Mutating an antibody Fv against a HigB family toxin

A protein surface that mixes charged and hydrophobic side chains poses a problem of desolvation: a binder must cover the nonpolar patches while replacing the water it strips from the polar groups. The site studied here, on a type II toxin-antitoxin system HigB family toxin from Cyanophyceae, was such a surface, built from helices, strands and loops. The interfaces were all generated by modelling and their effects on binding computed from those models, so nothing was measured.

Target sequence: MHLISVGKLIKAAAQYPNTVEIVKNFAKKVENSNWRNLIDVQADYPSAEAVGRFTVFNIKGNRYRLILAIDYESQVASFKYFLNHADYSKDEWKNDPHY

Starting Fv: VH: EVQLQQSGAELVKPGASVKLSCTASGFDDDDDHVHWVKQRPEQGLEWIGRINTLLGTSKYDPKFQGKATITADTSSNTAYLQLSSLTSEDTAVYYCARDDDLFYWGQGTTLTVSS VL: DIVLTQSQKFMSTSVGDRVSVTCKASQNVRNRLAWYQQKPGQSPKALIYSATNRRSGVPDRFTGSGSGTDFTLTISNVQSEDLAEYFCQQDLGMTITFGGGTKLEIK

The predicted pose of the binder on its target:
Amino acid sequence: MHLISVGKLIKAAAQYPNTVEIVKNFAKKVENSNWRNLIDVQADYPSAEAVGRFTVFNIKGNRYRLILAIDYESQVASFKYFLNHADYSKDEWKNDPHY
Amino acid sequence: EVQLQQSGAELVKPGASVKLSCTASGFDDDDDHVHWVKQRPEQGLEWIGRINTLLGTSKYDPKFQGKATITADTSSNTAYLQLSSLTSEDTAVYYCARDDDLFYWGQGTTLTVSS
Amino acid sequence: DIVLTQSQKFMSTSVGDRVSVTCKASQNVRNRLAWYQQKPGQSPKALIYSATNRRSGVPDRFTGSGSGTDFTLTISNVQSEDLAEYFCQQDLGMTITFGGGTKLEIK
């Protein structure tokens, strides 16, 4: 897949301790993947879920959420948000016009 | 101001290798992809492949696997195209382009493979 | 591979005319089609993205239309500076291919 905004993802993750290498490895996995649908995503990331038009991933257990917009047909994924559990639970990211 | 500056023209012998460069300026430090495109007068435009400049992950058209190697150096905002085992079929103009829309194009690098 | 066919390699026209450059895809590419202009001795220049969206700074006389497999670049009120080759390009699944090009000659 083609992952957009990796620089923004790394900057967002760097605000939290010990996240940058995990996020880089996640980003490489996305770029090296050819996910056709959510089932393919869940084969690699069993706890991933579709929420609206976004796909939400757990990072470092339940500590963080990484939110992508995935277009399976074009094979393009866009970084949207990297949030800790508290900020994710506020649902403010659902105000995104692409949600 | 966004610019893509490519390396100068190359004249090389068959069987050699060459490394072409593409330096970006005026872009954000985002994970923009750099694409490489080959142009020959009778063959038109051919996409070679692309690299994510932050991750080093690359993809190629199958026709160029084994011929082309795309790399990047994030510290210099420079992407590279290496072509190996050069033949007369590699004589072309090579463009770099950014990003996922191929909106920004370099000026092109002319490669001539001649014995 | 998705093949893009531009059936006319050459077209000749006059200033003020309207011309249409066609592009046919071998399979459905939705709206993932772009148009490029290349003037002699220059790099390609992006004109249209997503089949119909004009890039900033591109004159209103350039119009993209179509979806799926059949696409058209229309140039109304052709100007002498429109002497160029025109290419379509698809990026569905990020495997990029280009049409063979159409050279527009101005009489």

Numbering is sequential along each chain. Antibody residues are marked VH or VL, and unmarked residues belong to the target.

In the starting model, VH met the target's N-terminal segment and the helix bearing Glu31, while VL met the loop around Glu73. Each mutant was built on, and compared with, the baseline, meaning the best design up to that point.

VH Asn52Tyr made predicted binding much weaker. The asparagine, in CDR-H2, had rested against Glu31, whereas the mutant could not be placed reliably on the target. The phenol ring may have been too large for the space.

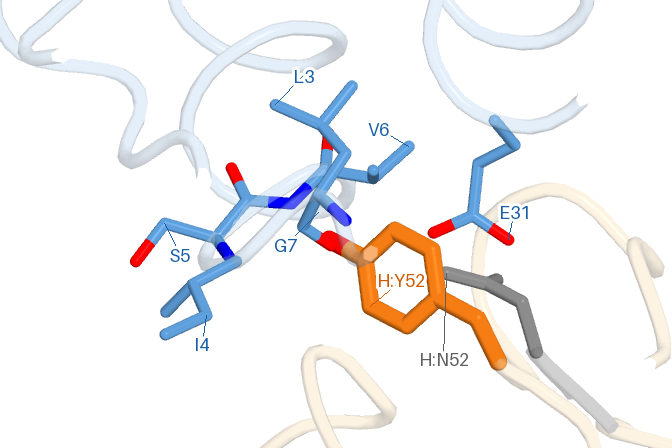
VH Asn52Tyr overlaid on the baseline pose near Val6 and Glu31, with the old side chain gray, the new one orange and target residues blue. Dashes in these pictures mark polar contacts in a single prediction; some don't hold up in repeat predictions, and the text doesn't count them.

After VH Asp31Pro, the Fv was predicted to hold the target more loosely than the baseline did. This CDR-H1 aspartate had lain against Ile4, but proline kept no stable contact, and VL Met94 shifted from His2 to Asn34. Proline restricts the backbone and may have reshaped the loop.

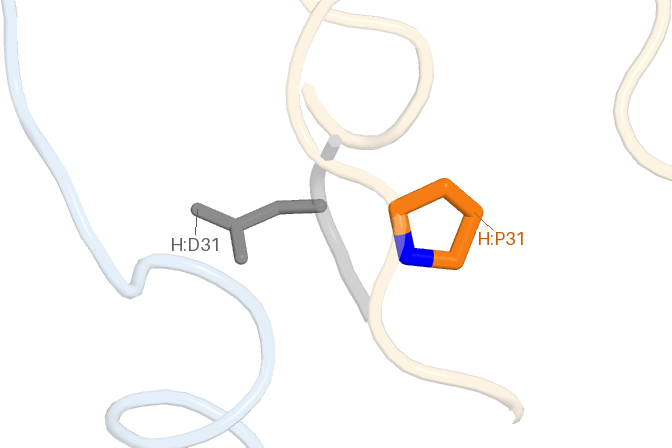
VH Asp31Pro, with the baseline Fv overlaid on the new pose and no target residue close enough to draw.

The modelled interaction of VH His33Phe lost strength against the baseline. The CDR-H1 histidine had formed hydrogen bonds with His2 and Glu31, while phenylalanine merely leaned on His2 and Leu3. New hydrogen bonds from VH Arg50 and VH Lys59 did not compensate, suggesting that the imidazole's polar nitrogens mattered.

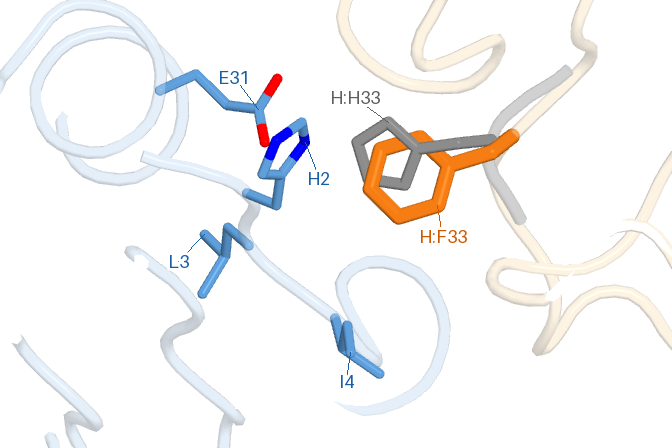
VH His33Phe beside His2, Leu3 and Glu31.

VH Asp29Asn with VH Leu55Phe made predicted binding far weaker, and no dependable pose emerged. VH Asp29 had only grazed Gly7, but VH Leu55, in CDR-H2, had nestled among Val6, Ala27, Lys28 and Glu31. A rigid ring might fit poorly there, although the two mutations were not separated.

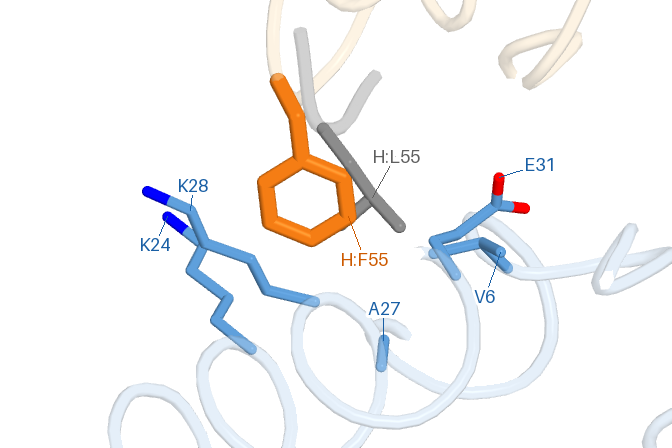
VH Leu55Phe among Val6, Ala27, Lys28 and Glu31.

After VH Arg50Lys, VH Leu55Gly and VH Asp100Pro, the predicted hold was much looser, with no trustworthy pose. VH Arg50 had bonded to the Met1 backbone and paired with Glu31, and VH Asp100, in CDR-H3, had touched His2. A shorter cation, the loss of the leucine side chain or a stiffer loop could each have contributed.

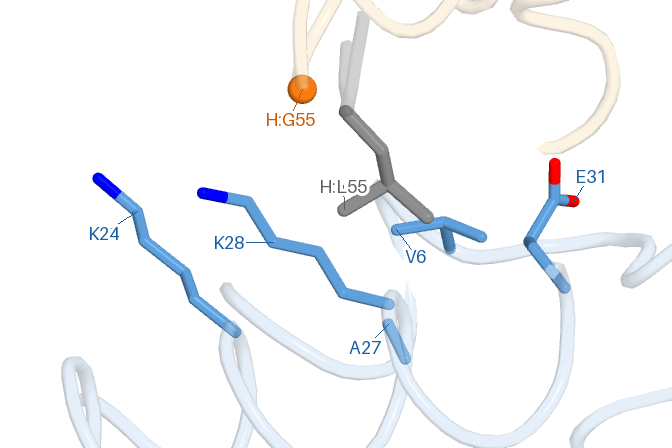
VH Leu55Gly near Val6, Ala27 and Lys28.

The modelled interaction of VH His33Trp with VL Met94His lost a great deal of strength. Tryptophan touched His2 and Glu31 and bonded to the Leu3 backbone, but like phenylalanine it lacked the original two hydrogen bonds. VL His94 lay on Asn34 instead of His2, and VH Leu54 slid from Val6 to Ile10, perhaps displaced by the bulkier ring.

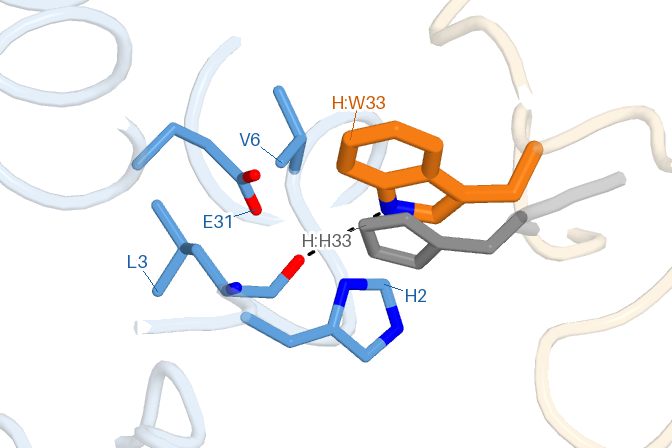
VH His33Trp beside His2, Leu3, Val6 and Glu31.

VL Leu92Met, VL Met94Gln and VL Thr95Gln, all in CDR-L3, made predicted binding stronger. VL Met92 reached Ser74 as well as Glu73, VL Gln94 met Gln75 instead of His2, and VL position 95 still had no lasting contact. VH Asp29 gained a salt bridge to Lys11 and VH Asp32 a hydrogen bond to the Val6 backbone, although VH Arg50 lost its bridge to Glu31. The flexible side chains may have suited this polar surface, but none could be credited alone. All three entered the baseline.

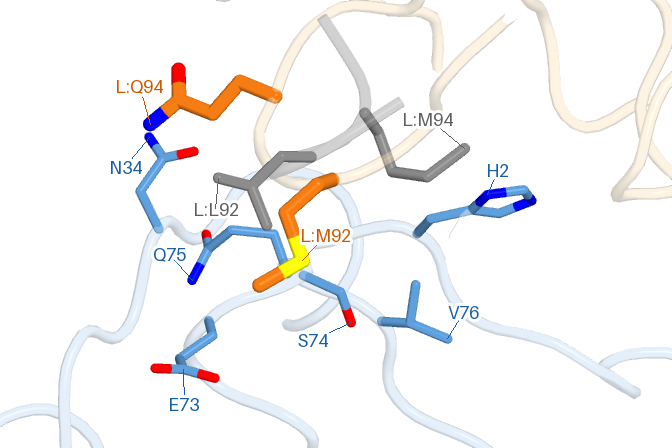
VL Met94Gln and VL Leu92Met near His2, Glu73, Ser74 and Gln75.

After VH Asp32Phe, the Fv was predicted to hold on about as tightly as the baseline. The hydrogen bond to Val6 gave way to ring packing against Val6 and Gly7. VH Asp30 gained a backbone hydrogen bond to Gly7, while the Lys11 bridge disappeared. Gains and losses apparently balanced, and the aspartate was retained.

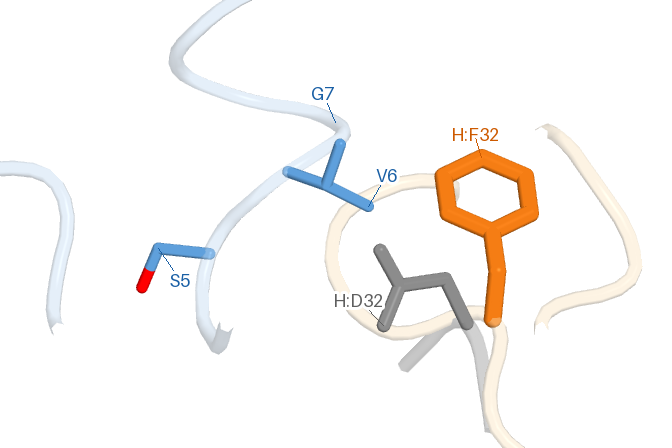
VH Asp32Phe beside Ser5, Val6 and Gly7.

The modelled interaction of VH Asn52Asp, VH Leu54Phe and VL Arg32Gln weakened sharply, leaving no reliable pose. VH Asn52 had brushed Glu31, VH Leu54 had covered Val6 and Ile10, and VL Arg32 had rested on Ser74. Repulsion between the new carboxylate and Glu31 was one plausible cause, and crowding by the ring another.

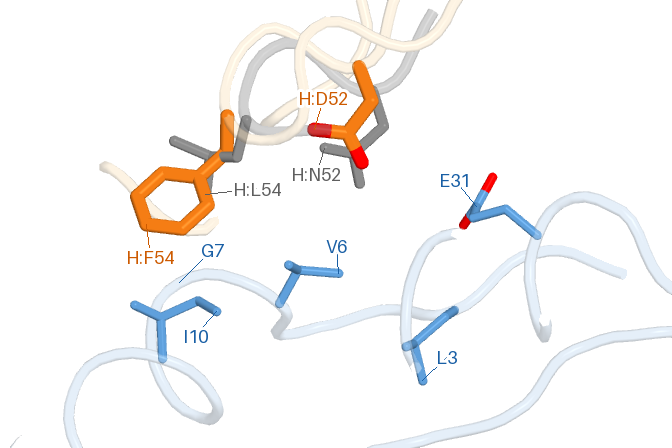
VH Leu54Phe and VH Asn52Asp near Val6, Ile10 and Glu31.

VH Asp29Ser, VH Arg50Gly and VL Arg32Leu made predicted binding much weaker. The original side chains had engaged Lys11, His2 and Ser74, respectively, and the mutant could not be positioned with confidence. Removing three charged groups probably spoiled the match to the site, though their separate costs were unknown.

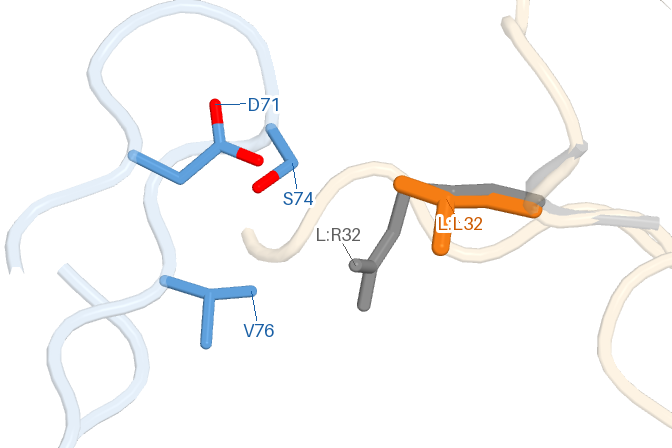
VL Arg32Leu overlaid on the baseline pose near Asp71, Ser74 and Val76.

After VH Ser58Thr and VH Asp99Ile, the Fv was predicted to hold the target more tightly. Neither position contacted it consistently, before or after. Nevertheless, VH Arg50 recovered its bonds to Met1 and Glu31, and VH Asn52 settled against Glu31 again, while the Lys11 bridge was lost. The effect was presumably indirect, perhaps through the shapes of CDR-H2 and CDR-H3. Both mutations were carried forward.

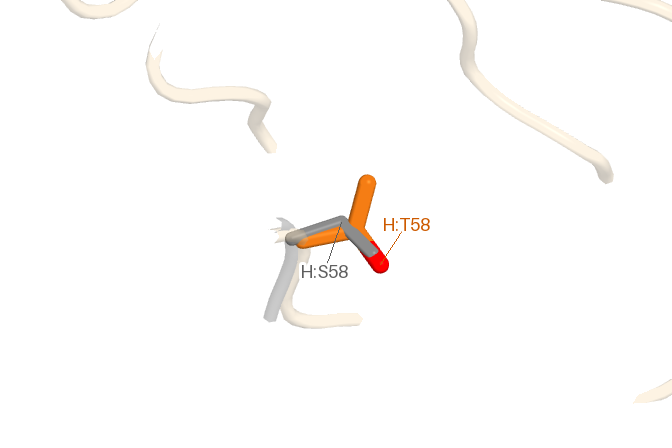
VH Ser58Thr, with no target residue close enough to draw.

The modelled interaction of VH Asp30Ser, VH Leu55Trp and VL Arg32Thr fell far below the baseline, without a credible pose. The mutations removed a salt bridge to Lys8, replaced the arginine on Ser74, and put an indole where leucine had fitted closely, by now also against Lys24. Either lost charge or added bulk could have been responsible.

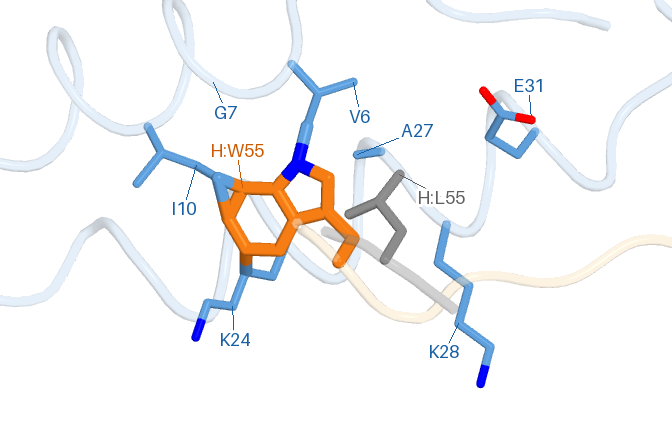
VH Leu55Trp among Val6, Lys24, Ala27 and Lys28.

VH Asp30Leu, VH Leu54Trp and VH Leu55Arg made predicted binding far weaker, and the pose was again uncertain. Lys8 lost its acidic partner, and both leucines on Val6 were enlarged. The arginine may also have been repelled by Lys24 and Lys28.

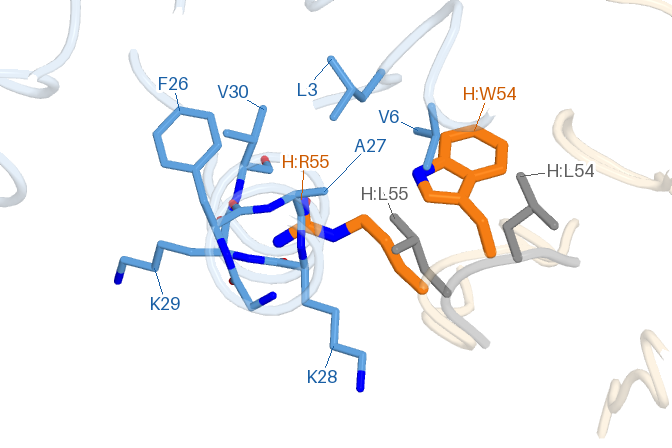
VH Leu55Arg and VH Leu54Trp overlaid on the baseline pose near Val6, Ala27 and Lys28.

After VH Asp101Leu, the predicted hold was tighter than the baseline's. This CDR-H3 aspartate had made no regular contact, and leucine only skimmed Ile4. So small a contact hardly explained the gain, but shedding a charge near a hydrophobic residue may have eased desolvation. The mutation joined the baseline.

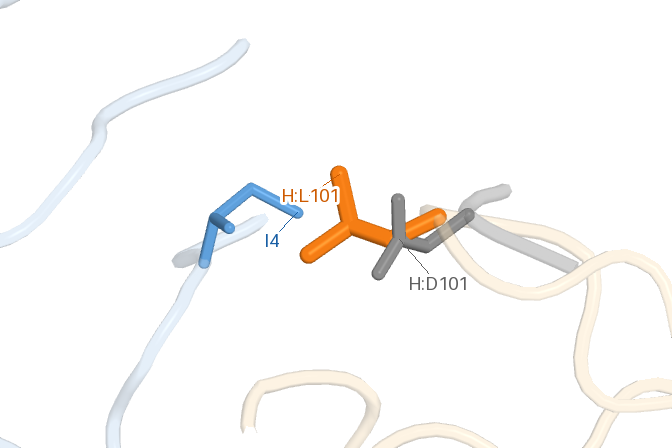
VH Asp101Leu near Ile4.

The modelled interaction of VH Arg50Lys, VL Arg30Tyr and VL Arg32Asn lost strength. Lysine kept a hydrogen bond to His2 but missed Met1 and Glu31. In CDR-L1, tyrosine lay against Glu73 where arginine had formed salt bridges with Asp71 and Glu73, and asparagine stayed on Ser74 while bonding to the Glu73 backbone. Such neutral contacts apparently could not replace the ion pairs.

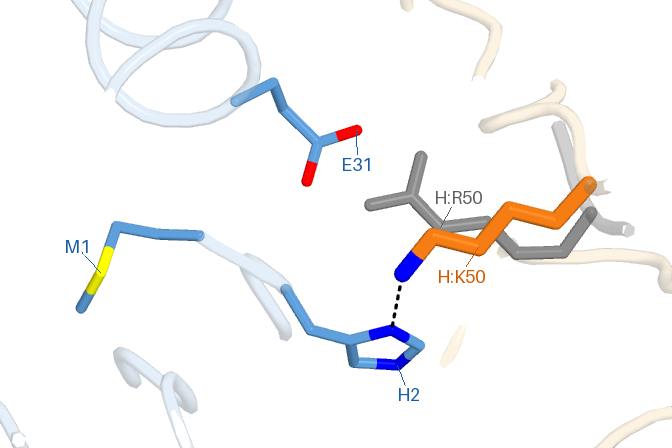
VH Arg50Lys beside Met1, His2 and Glu31.

VL Gln94Thr left predicted binding essentially unchanged. Glutamine had by then only brushed Asn34 and Gln75, and threonine sat against Gln75. This position seemed to accept either polar side chain, and glutamine was kept.

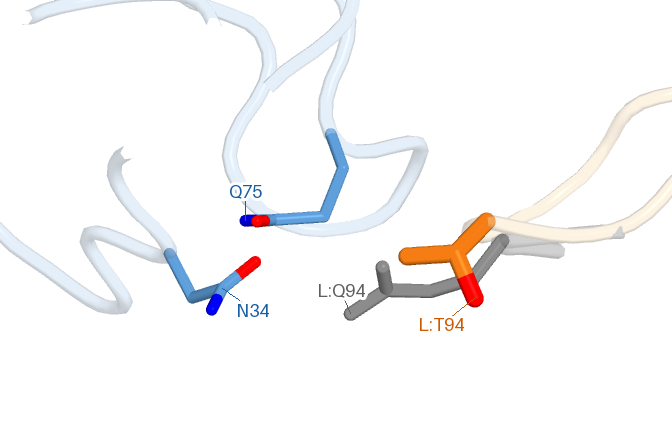
VL Gln94Thr near Asn34 and Gln75.

The best design therefore combined VH Ser58Thr, VH Asp99Ile and VH Asp101Leu with VL Leu92Met, VL Met94Gln and VL Thr95Gln. It was predicted to bind far more strongly than the starting Fv, through a confidently modelled interface.

Final Fv: VH: EVQLQQSGAELVKPGASVKLSCTASGFDDDDDHVHWVKQRPEQGLEWIGRINTLLGTTKYDPKFQGKATITADTSSNTAYLQLSSLTSEDTAVYYCARIDLLFYWGQGTTLTVSS VL: DIVLTQSQKFMSTSVGDRVSVTCKASQNVRNRLAWYQQKPGQSPKALIYSATNRRSGVPDRFTGSGSGTDFTLTISNVQSEDLAEYFCQQDMGQQITFGGGTKLEIK

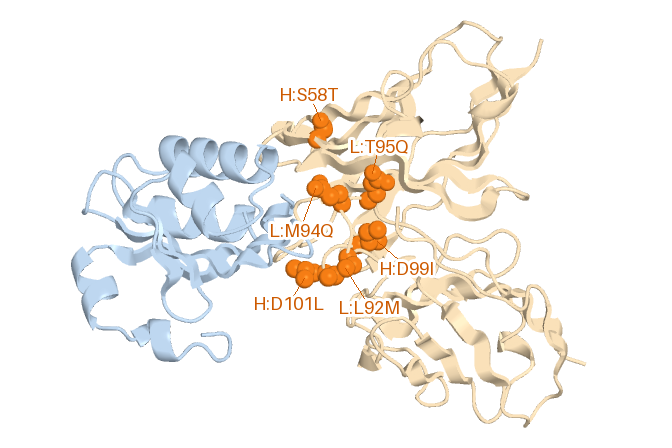
The final complex, with the target pale blue, the Fv pale orange and the side chains that differ from the start as orange spheres.

The predictions favored a polar core, with VH His33 and VH Arg50 both engaging His2 and Glu31 and a small neutral residue at VH position 52. Beside it, they favored leucines at VH positions 54 and 55 over Val6, Ile10 and Ala27. At the flanks they favored complementary charges, with VH Asp30 opposite Lys8 and VL Arg30 opposite Asp71 and Glu73. Several of these preferences rested on combined mutations and were correspondingly less certain. The predicted gains came from the margins, in mutants with flexible residues in CDR-L3 or aliphatic residues at VH positions 99 and 101. The models argued against large aromatics at VH positions 33, 52, 54 and 55, proline at VH position 31, and stripping away the charges that anchored the interface.